The target is a bacterial transcriptional regulator of the Rrf2 family. Its site combines a helical face with the N-terminus and nearby loops. The binder is a 94-residue minibinder that approaches mainly through its second and third helices. All structures here are computer models, and the effects on binding are predicted from them rather than measured.

Target sequence: MFSQTVEYALRAMATLASHPDNQFCPAPRIAEVAQIPASYLSKVLKHLVDAGLLRGQRGPGGGFMLRRPASEISIWDVVEAVDPIRRIKTCPLDLGAHKTNLCPLHRKLDNVLADMEKAFKEATLSEMMNQPGYPQPLCDFVNSTPAPAVEGRTPLA

Starting binder sequence: SSLKEVLKEFEKQLDNLNDENPFTLKLIKKLIKAIFEELYEQKKKKSKKEMVKALQMSFADLKYFLKENNIHPSASIEEPLMQAYKDAEEVILQ

Predicted complex (target, then binder):
């Protein structure tokens, strides 16, 4: 399950990617279309601007827009901007010899995270928007079909 | 039965969860598979007592890891997880 912050960020990014090119989209419009609580959206938008994915403009006719085409923005770029994946570099529990080195179990768990990271880096925002299911690299990660037939409920609460 | 059979039953139970995000289900299945593969390798080198401890610690690590990544399994996922733990423990102690 994506964190709620990542899900909101992906919705905001998708909303902006479908907005007319070279036009700012006001935050209230983003909140409405993406169905994100306004207070939560302001935090998400700040992170996305700080990461260089969005540009913001104050005043009349202002709002937010993508700084790059959706085809050049990876899902990883969005995840890193708002809720970075925490890789396993050391054993988090004190298990004797595992204190400073990654044991075989934690190496296997971290390999799963590495596969997820690779899938996110290979999936673009444009692919997410142009397909009813997951982008192809994410489908390759899950070794699965596109999203279930009940797609009218994304995101799940 | 075997650890491989416990894993297969766990995966089957998750495949029946139509209301859950398929990406989340697949991630949890991959993490559990990684744990069971490691336990299978350790079984070659460890006593039954050591294996029960390894099982306990592996699931504790999984819960810690999920929490650190803001992944909160629903009750529908937690129940198969708990059953897989108990079944694995039983297999180890046979």
């Amino acid at each position: 399950m994506f964190s709620q912050t990542v899900e909101y960020a992906l919705r905001a990014m998708a909303t902006l990617a479908s907005h007319p090119d070279n036009q700012f989209c006001p935050a209230p419009r983003i909140a409405e279309v993406a169905q994100i609580p306004a207070s939560y959206l302001s935090k998400v938008l700040k992170h996305l601007v700080d990461a260089g994915l969005l540009r913001g403009q104050r005043g009349p006719g202002g709002g937010f827009m993508l700084r790059r085409p959706a085809s050049e923005i990876s899902i990883w770029d969005v995840v890193e901007a708002v809720d970075p994946i925490r890789r396993i570099k050391t054993c988090p529990l004190d298990l004797g010899a595992h204190k400073t080195n990654l044991c075989p179990l934690h190496r296997k768990l971290d390999n799963v995270l590495a596969d997820m990271e690779k899938a996110f880096k290979e999936a673009t925002l444009s692919e997410m928007m142009n397909q009813p299911g997951y982008p192809q690299p994410l489908c390759d990660f899950v070794n699965s079909t596109p999203a279930p037939a009940v797609e009218g409920r994304t995101p799940l609460a | 039965s075997s650890l491989k059979e416990v894993l297969k039953e766990f995966e089957k139970q998750l495949d029946n969860l139509n209301d859950e995000n398929p990406f989340t289900l697949k991630l949890i299945k991959k993490l559990i598979k990684a744990i069971f593969e490691e336990l299978y390798e350790q079984k070659k080198k460890k006593s039954k007592k050591e294996m029960v401890k390894a099982l306990q610690m592996s699931f504790a690590d999984l819960k810690y890891f999920l929490k650190e990544n803001n992944i909160h399994p629903s009750a529908s996922i937690e129940e198969p997880l708990m059953q897989a733990y108990k079944d694995a423990e039983e297999v180890i102690l046979q």

The target's helical face runs from Pro104 to Phe120, and the surrounding loop residues include Met1, Phe2, Asp83, Arg86, Pro92 and Leu93. Every substitution is made in the binder, and each design is compared with the parent sequence, meaning the best one so far.

## Design 1: K26Y/A34D

The K26Y/A34D variant is predicted to associate with the target less readily than the parent sequence. In the parent's helix 2, Lys26 hydrogen-bonds to the backbone of target Val142, and Ala34 rests against target Lys108. The variant yields no reliable model of the complex, so its contacts cannot explain the loss. The parent stays.

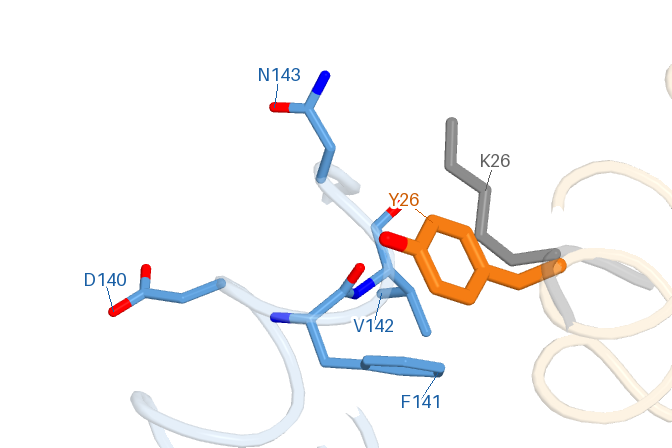
K26Y laid onto the parent's pose near target Phe141 and Val142, with the old side chain gray, the new one orange and target residues blue. Only one of the repeated predictions is pictured each time, with dashes for its possible hydrogen bonds; the description keeps to bonds found in a majority of the models.

## Design 2: T24K

For the T24K variant, the predicted strength of binding grows. Thr24 in helix 2 hydrogen-bonds to the backbone of target Met1, whereas lysine only grazes target Phe2. Binder Asn69 now forms a backbone hydrogen bond with Met1 and packs against it and target Arg86, while binder Phe23 loses some hydrophobic contacts. The benefit may be indirect, with the target's N-terminus finding a better partner. T24K is carried forward.

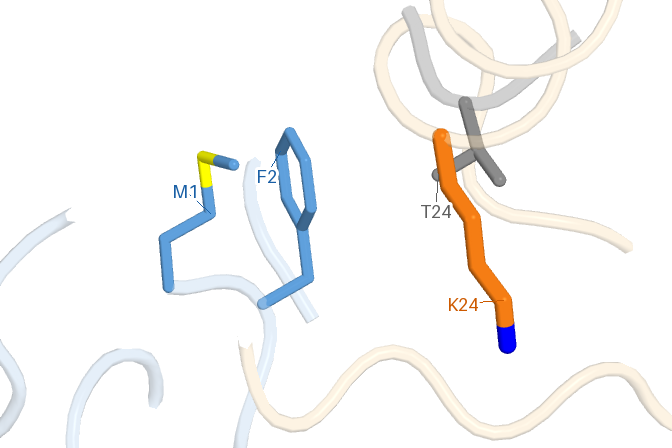
T24K beside target Met1 and Phe2.

## Design 3: K26I/L31I

With K26I/L31I, modelled binding is weaker than that of the parent sequence. Ile26 still touches target Val142 but cannot make lysine's side-chain hydrogen bond. Leu31 spans target Leu109 and Val112, while Ile31, which branches closer to the backbone, reaches only Leu109. The binder also shifts. Either substitution could be responsible, and neither is kept.

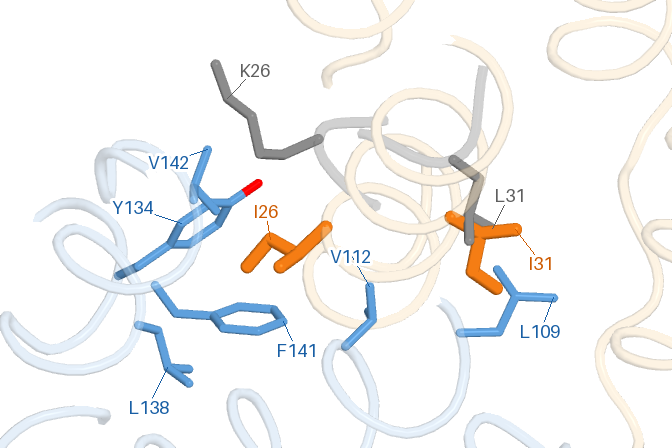
K26I/L31I with target Leu109, Val112, Phe141 and Val142.

## Design 4: D61S/N70H

The D61S/N70H variant is expected to associate more readily than the parent sequence. In helix 3, Ser61 preserves aspartate's hydrogen bond to target His106 without placing a charge beside target Leu93. In the following loop, His70 takes over asparagine's hydrogen bond and packing with target Asp83. Removing a partly buried charge may help, though the two effects cannot be separated. Both substitutions join the parent.

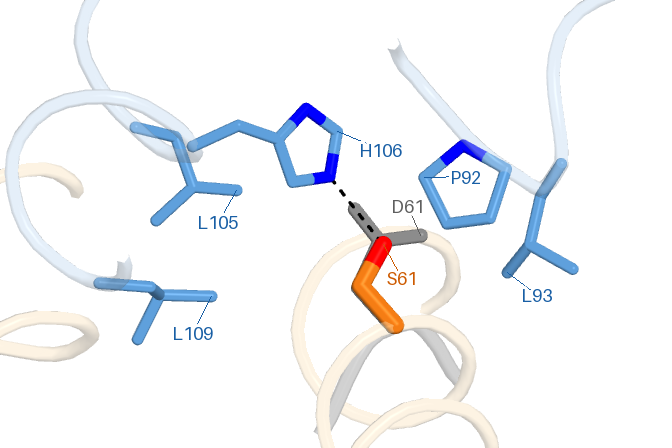
D61S near target Leu93, Leu105, His106 and Leu109.

## Design 5: M57Y/N69Q

For M57Y/N69Q, computed binding stays about the same. Met57 in helix 3 hardly reaches target Leu93, whereas tyrosine packs against Leu93, Leu105 and His106 and hydrogen-bonds to Asp94. Gln69 retains asparagine's bond to the backbone of target Arg86 and extends to Leu113. These added contacts bring no evident gain, so the parent is unchanged.

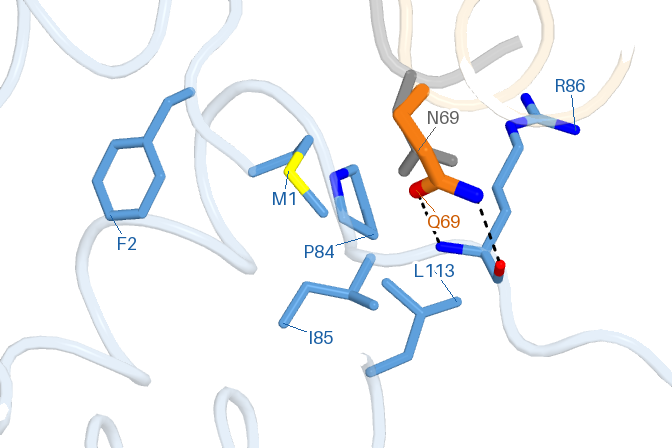
N69Q among target Met1, Arg86 and Leu113.

## Design 6: I35T/S61T

The I35T/S61T variant has weaker predicted binding than the parent sequence. Ile35 in helix 2 packs against target Leu105, which the smaller, polar threonine merely brushes. Thr61 contacts target Leu105 and His106 but loses serine's hydrogen bond, and the binder shifts. Poorer hydrophobic cover and the missing bond are both plausible costs. The pair is dropped.

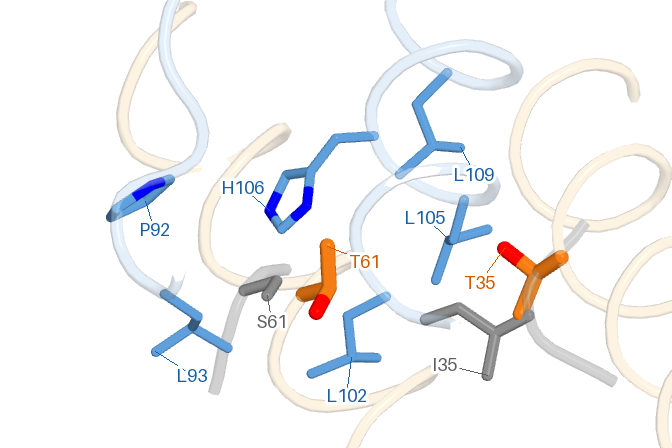
I35T/S61T around target Leu105, His106 and Leu109.

## Design 7: K26L/H70A

The K26L/H70A variant is predicted to associate far less readily than the parent sequence. Leu26 keeps lysine's contact with target Val142 and adds Phe141. Ala70, however, has no stable contact with the target, giving up histidine's hydrogen bond and packing with Asp83. That loss is the likelier cause, although this pair does not isolate it. The parent stands.

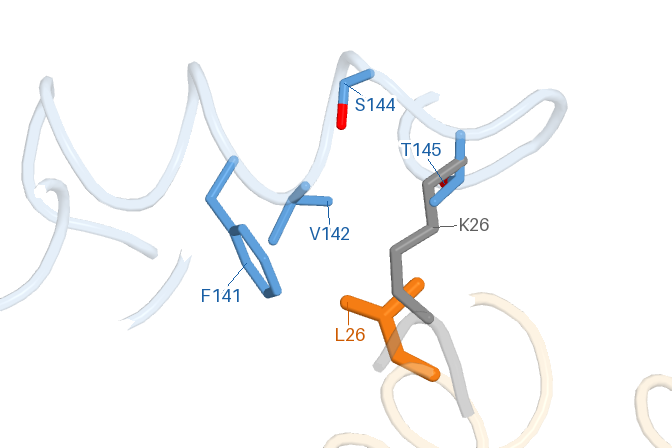
K26L next to target Phe141 and Val142.

## Design 8: L31M/I35P/I71V

For L31M/I35P/I71V, the modelled strength of binding shrinks. Met31 retains leucine's contacts with target Leu109 and Val112, and Pro35 touches Leu109 as well as Leu105. In the binder's loop, Val71 only skims target Phe2, against which isoleucine packs. Proline lacks the backbone NH a helix needs, so distortion of helix 2 may contribute, and the binder does shift. None is retained.

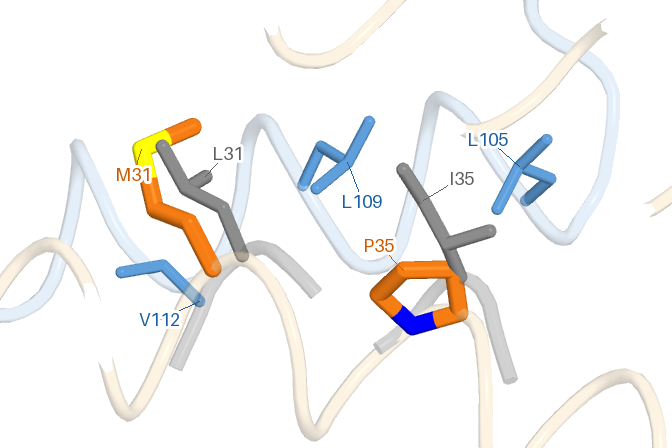
L31M/I35P facing target Leu105, Leu109 and Val112.

## Design 9: P22K/E38M

With P22K/E38M, predicted binding is far weaker than that of the parent sequence. Position 22, early in helix 2, has only glancing contacts with either side chain. Glu38 packs against target Pro104, Leu105 and Lys108 and forms a salt bridge with Lys108. Methionine loses the bridge and the Pro104 contact. New salt bridges appear elsewhere as the binder shifts, but apparently do not compensate. The parent remains.

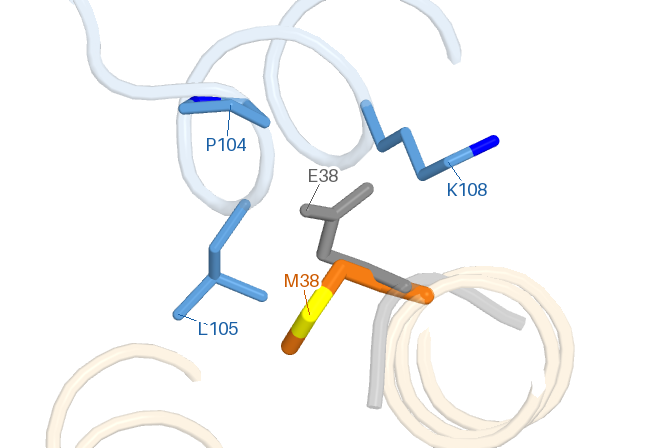
E38M beside target Pro104, Leu105 and Lys108.

## Design 10: F23M/K30Y/S61A

The F23M/K30Y/S61A variant is expected to associate far less readily than the parent sequence. In this model of the parent, Phe23 sits among hydrophobic target residues including Phe2 and Phe120, Lys30 lies against target Val112 and hydrogen-bonds to Ser144, and Ser61 bonds to target His106. Alanine cannot make that last bond, but no dependable complex emerges, leaving the cause unresolved. The variant is set aside.

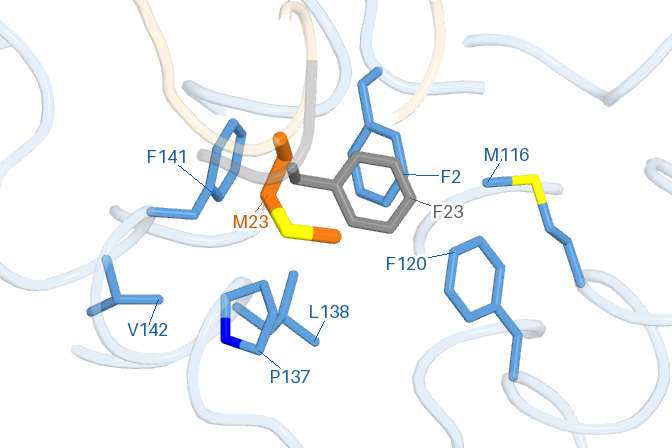
F23M near target Phe2, Met116, Phe120 and Phe141.

## Design 11: M57Y/I71T

For M57Y/I71T, the computed strength of binding rises. Tyr57 again replaces a marginal contact with packing against target Leu93, Leu105 and His106. Thr71 keeps isoleucine's contact with target Phe2 and adds a hydrogen bond to its backbone, while the binder settles in a shifted position. Since M57Y brings no net gain in design 5, the new hydrogen bond may matter, alone or together with tyrosine. Both are carried forward.

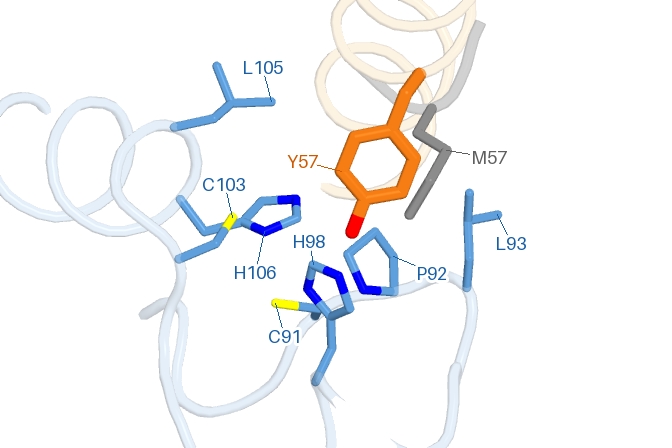
M57Y near target Leu93, Leu105 and His106.

## Design 12: H70V

The H70V variant has far weaker modelled binding than the parent sequence. His70 packs against target Ser3 and Asp83 and hydrogen-bonds to Asp83, while valine only grazes target Phe2. The binder shifts, and helix 2 loses contacts with target Pro104, Met116 and Pro135. This lone substitution supports the reading of design 7, suggesting that a hydrogen-bond donor at position 70 anchors the binder. His70 stays.

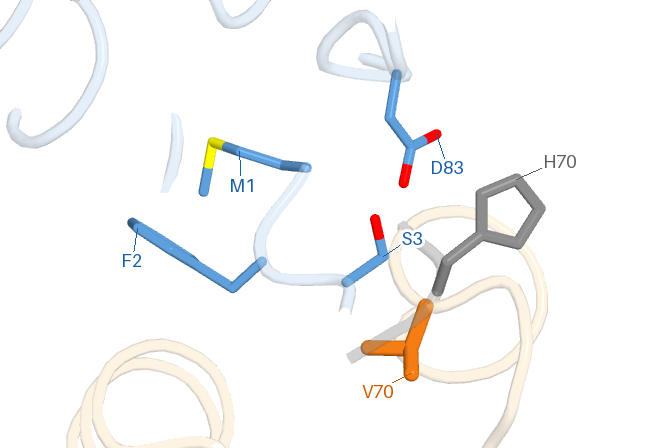
H70V with target Phe2, Ser3 and Asp83.

## Design 13: S61W

The S61W variant is predicted to associate far less readily than the parent sequence. Tryptophan trades serine's hydrogen bond to target His106 for packing against Cys91, Pro92 and Leu109. Neighbouring binder Tyr57 also loses its hold on target Leu93 and His106. The large ring probably crowds a spot better suited to a small polar side chain. Ser61 is retained.

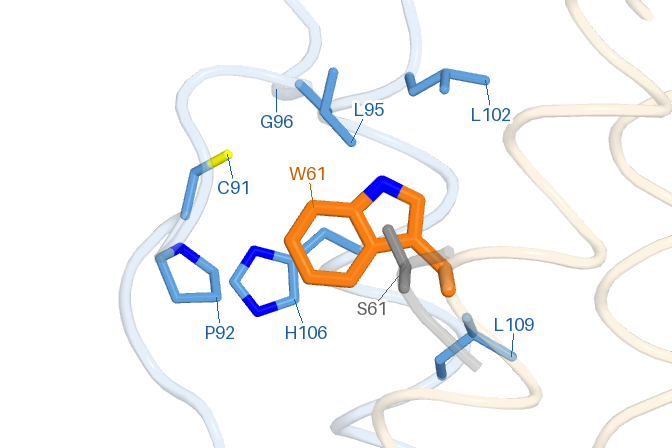
S61W among target Cys91, Pro92, His106 and Leu109.

## Design 14: A34F/E38R/Y57V

For A34F/E38R/Y57V, the expected strength of binding falls sharply. In the parent, Ala34 and Glu38 both meet target Lys108, and Tyr57 covers target Leu93, Leu105 and His106. Phenylalanine could crowd Lys108, arginine could repel it, and valine has less reach than tyrosine. These remain conjectures because the variant cannot be placed on the target with confidence. The parent is kept.

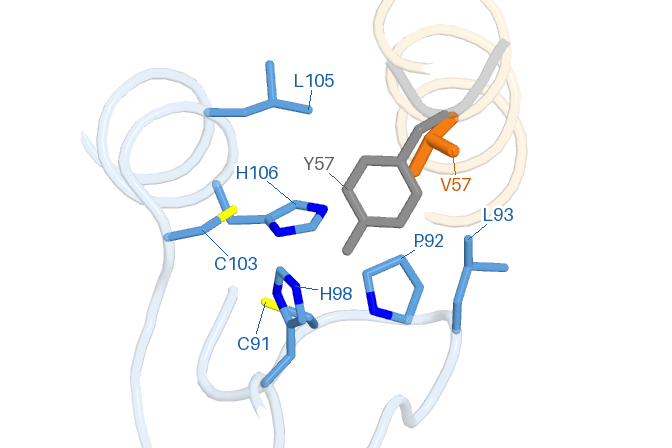
Y57V laid onto the parent's pose near target Leu93, Leu105 and His106.

## Design 15: F23M/S58A/N69Q

With F23M/S58A/N69Q, predicted binding is stronger than that of the parent sequence. Phe23 here contacts only target Phe2, while flexible methionine also reaches Phe120. Ala58 keeps serine's contact with target Leu105, offering a nonpolar, helix-favoring side chain. Gln69 preserves the bonds to the backbones of target Met1 and Arg86 and adds packing against Leu113. F23M and N69Q also appear in earlier designs that do not improve, so context seems to matter. All three are adopted, with the credit undivided.

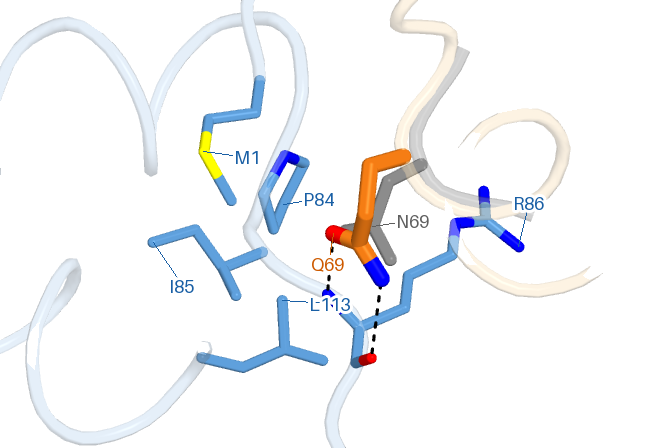
N69Q with target Met1, Ile85, Arg86 and Leu113.

## Design 16: M23N/L31I

The M23N/L31I variant is computed to associate far less readily than the parent sequence. Asn23 keeps the contact with target Phe2 but loses Phe120, and its polar amide is a poor match for these rings. Ile31 again misses target Val112, and binder residues 34, 35 and 58 lose contacts with the target's helix. Both substitutions plausibly loosen hydrophobic packing, and neither is kept.

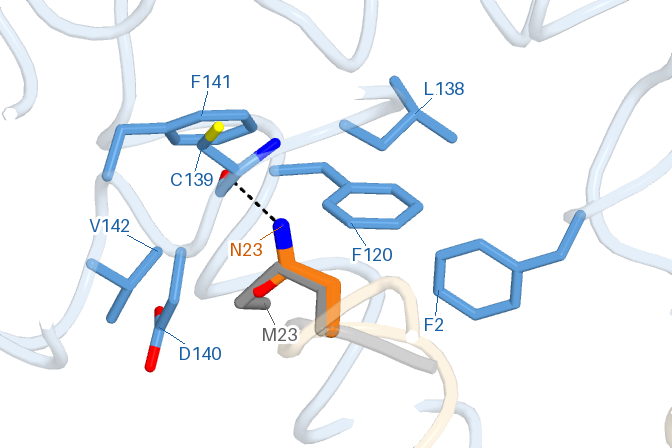
M23N near target Phe2, Phe120 and Leu138.

## Design 17: F65V

For F65V, the predicted strength of binding holds roughly steady. Phe65 in helix 3 packs against target Ile88, Leu109 and Leu113, and valine retains Ile88 and Leu113. Binder Tyr57 gains a hydrogen bond to target Asp94, perhaps offsetting the loss. An aromatic ring appears dispensable here, but without a gain the parent stays.

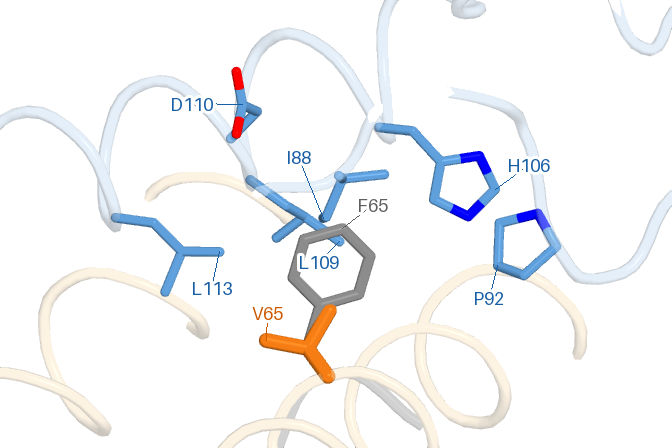
F65V facing target Ile88, Leu109 and Leu113.

## What the target wants

The best sequence is design 15, which carries F23M/T24K/M57Y/S58A/D61S/N69Q/N70H/I71T. It is predicted to bind far better than the starting binder, with a confidently modelled interface.

Final binder sequence: SSLKEVLKEFEKQLDNLNDENPMKLKLIKKLIKAIFEELYEQKKKKSKKEMVKALQYAFASLKYFLKEQHTHPSASIEEPLMQAYKDAEEVILQ

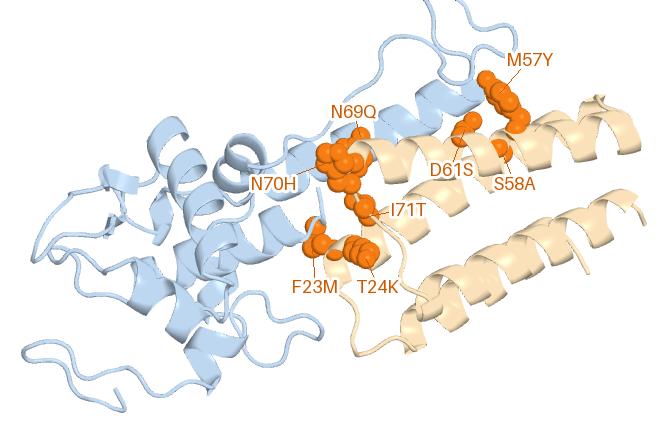
The final complex, with the target pale blue, the binder pale orange and side chains that differ from the start shown as orange spheres.

The predictions favor hydrophobic cover for the target's helical face. Binder Leu27, Leu31, Ile35, Tyr57, Ala58 and Phe65 together cover target Leu105, Leu109, Val112, Leu113 and Met116, while binder Met23 meets target Phe2 and Phe120. Position 65 tolerates valine, whereas both designs with isoleucine at 31 fare worse. At the edge, binder Glu38 and Lys30 form salt bridges with target Lys108 and Asp115, respectively.

They also favor well-placed polar anchors. The clearest, each tested by a lone substitution, are a donor such as histidine at binder position 70 for target Asp83, and a small hydrogen-bonding residue such as serine at 61 for target His106. Binder Gln69 and Thr71 hold the backbone of the target's N-terminus, and lysine is preferred to threonine at nearby position 24.

The models argue most directly against small nonpolar residues at 70 and bulk at 61. Evidence from combined substitutions also counsels against losing the negative charge at 38, placing asparagine at 23, or putting threonine or proline at 35. Extra contacts alone do not ensure better predicted binding, especially when they come at the cost of a polar anchor.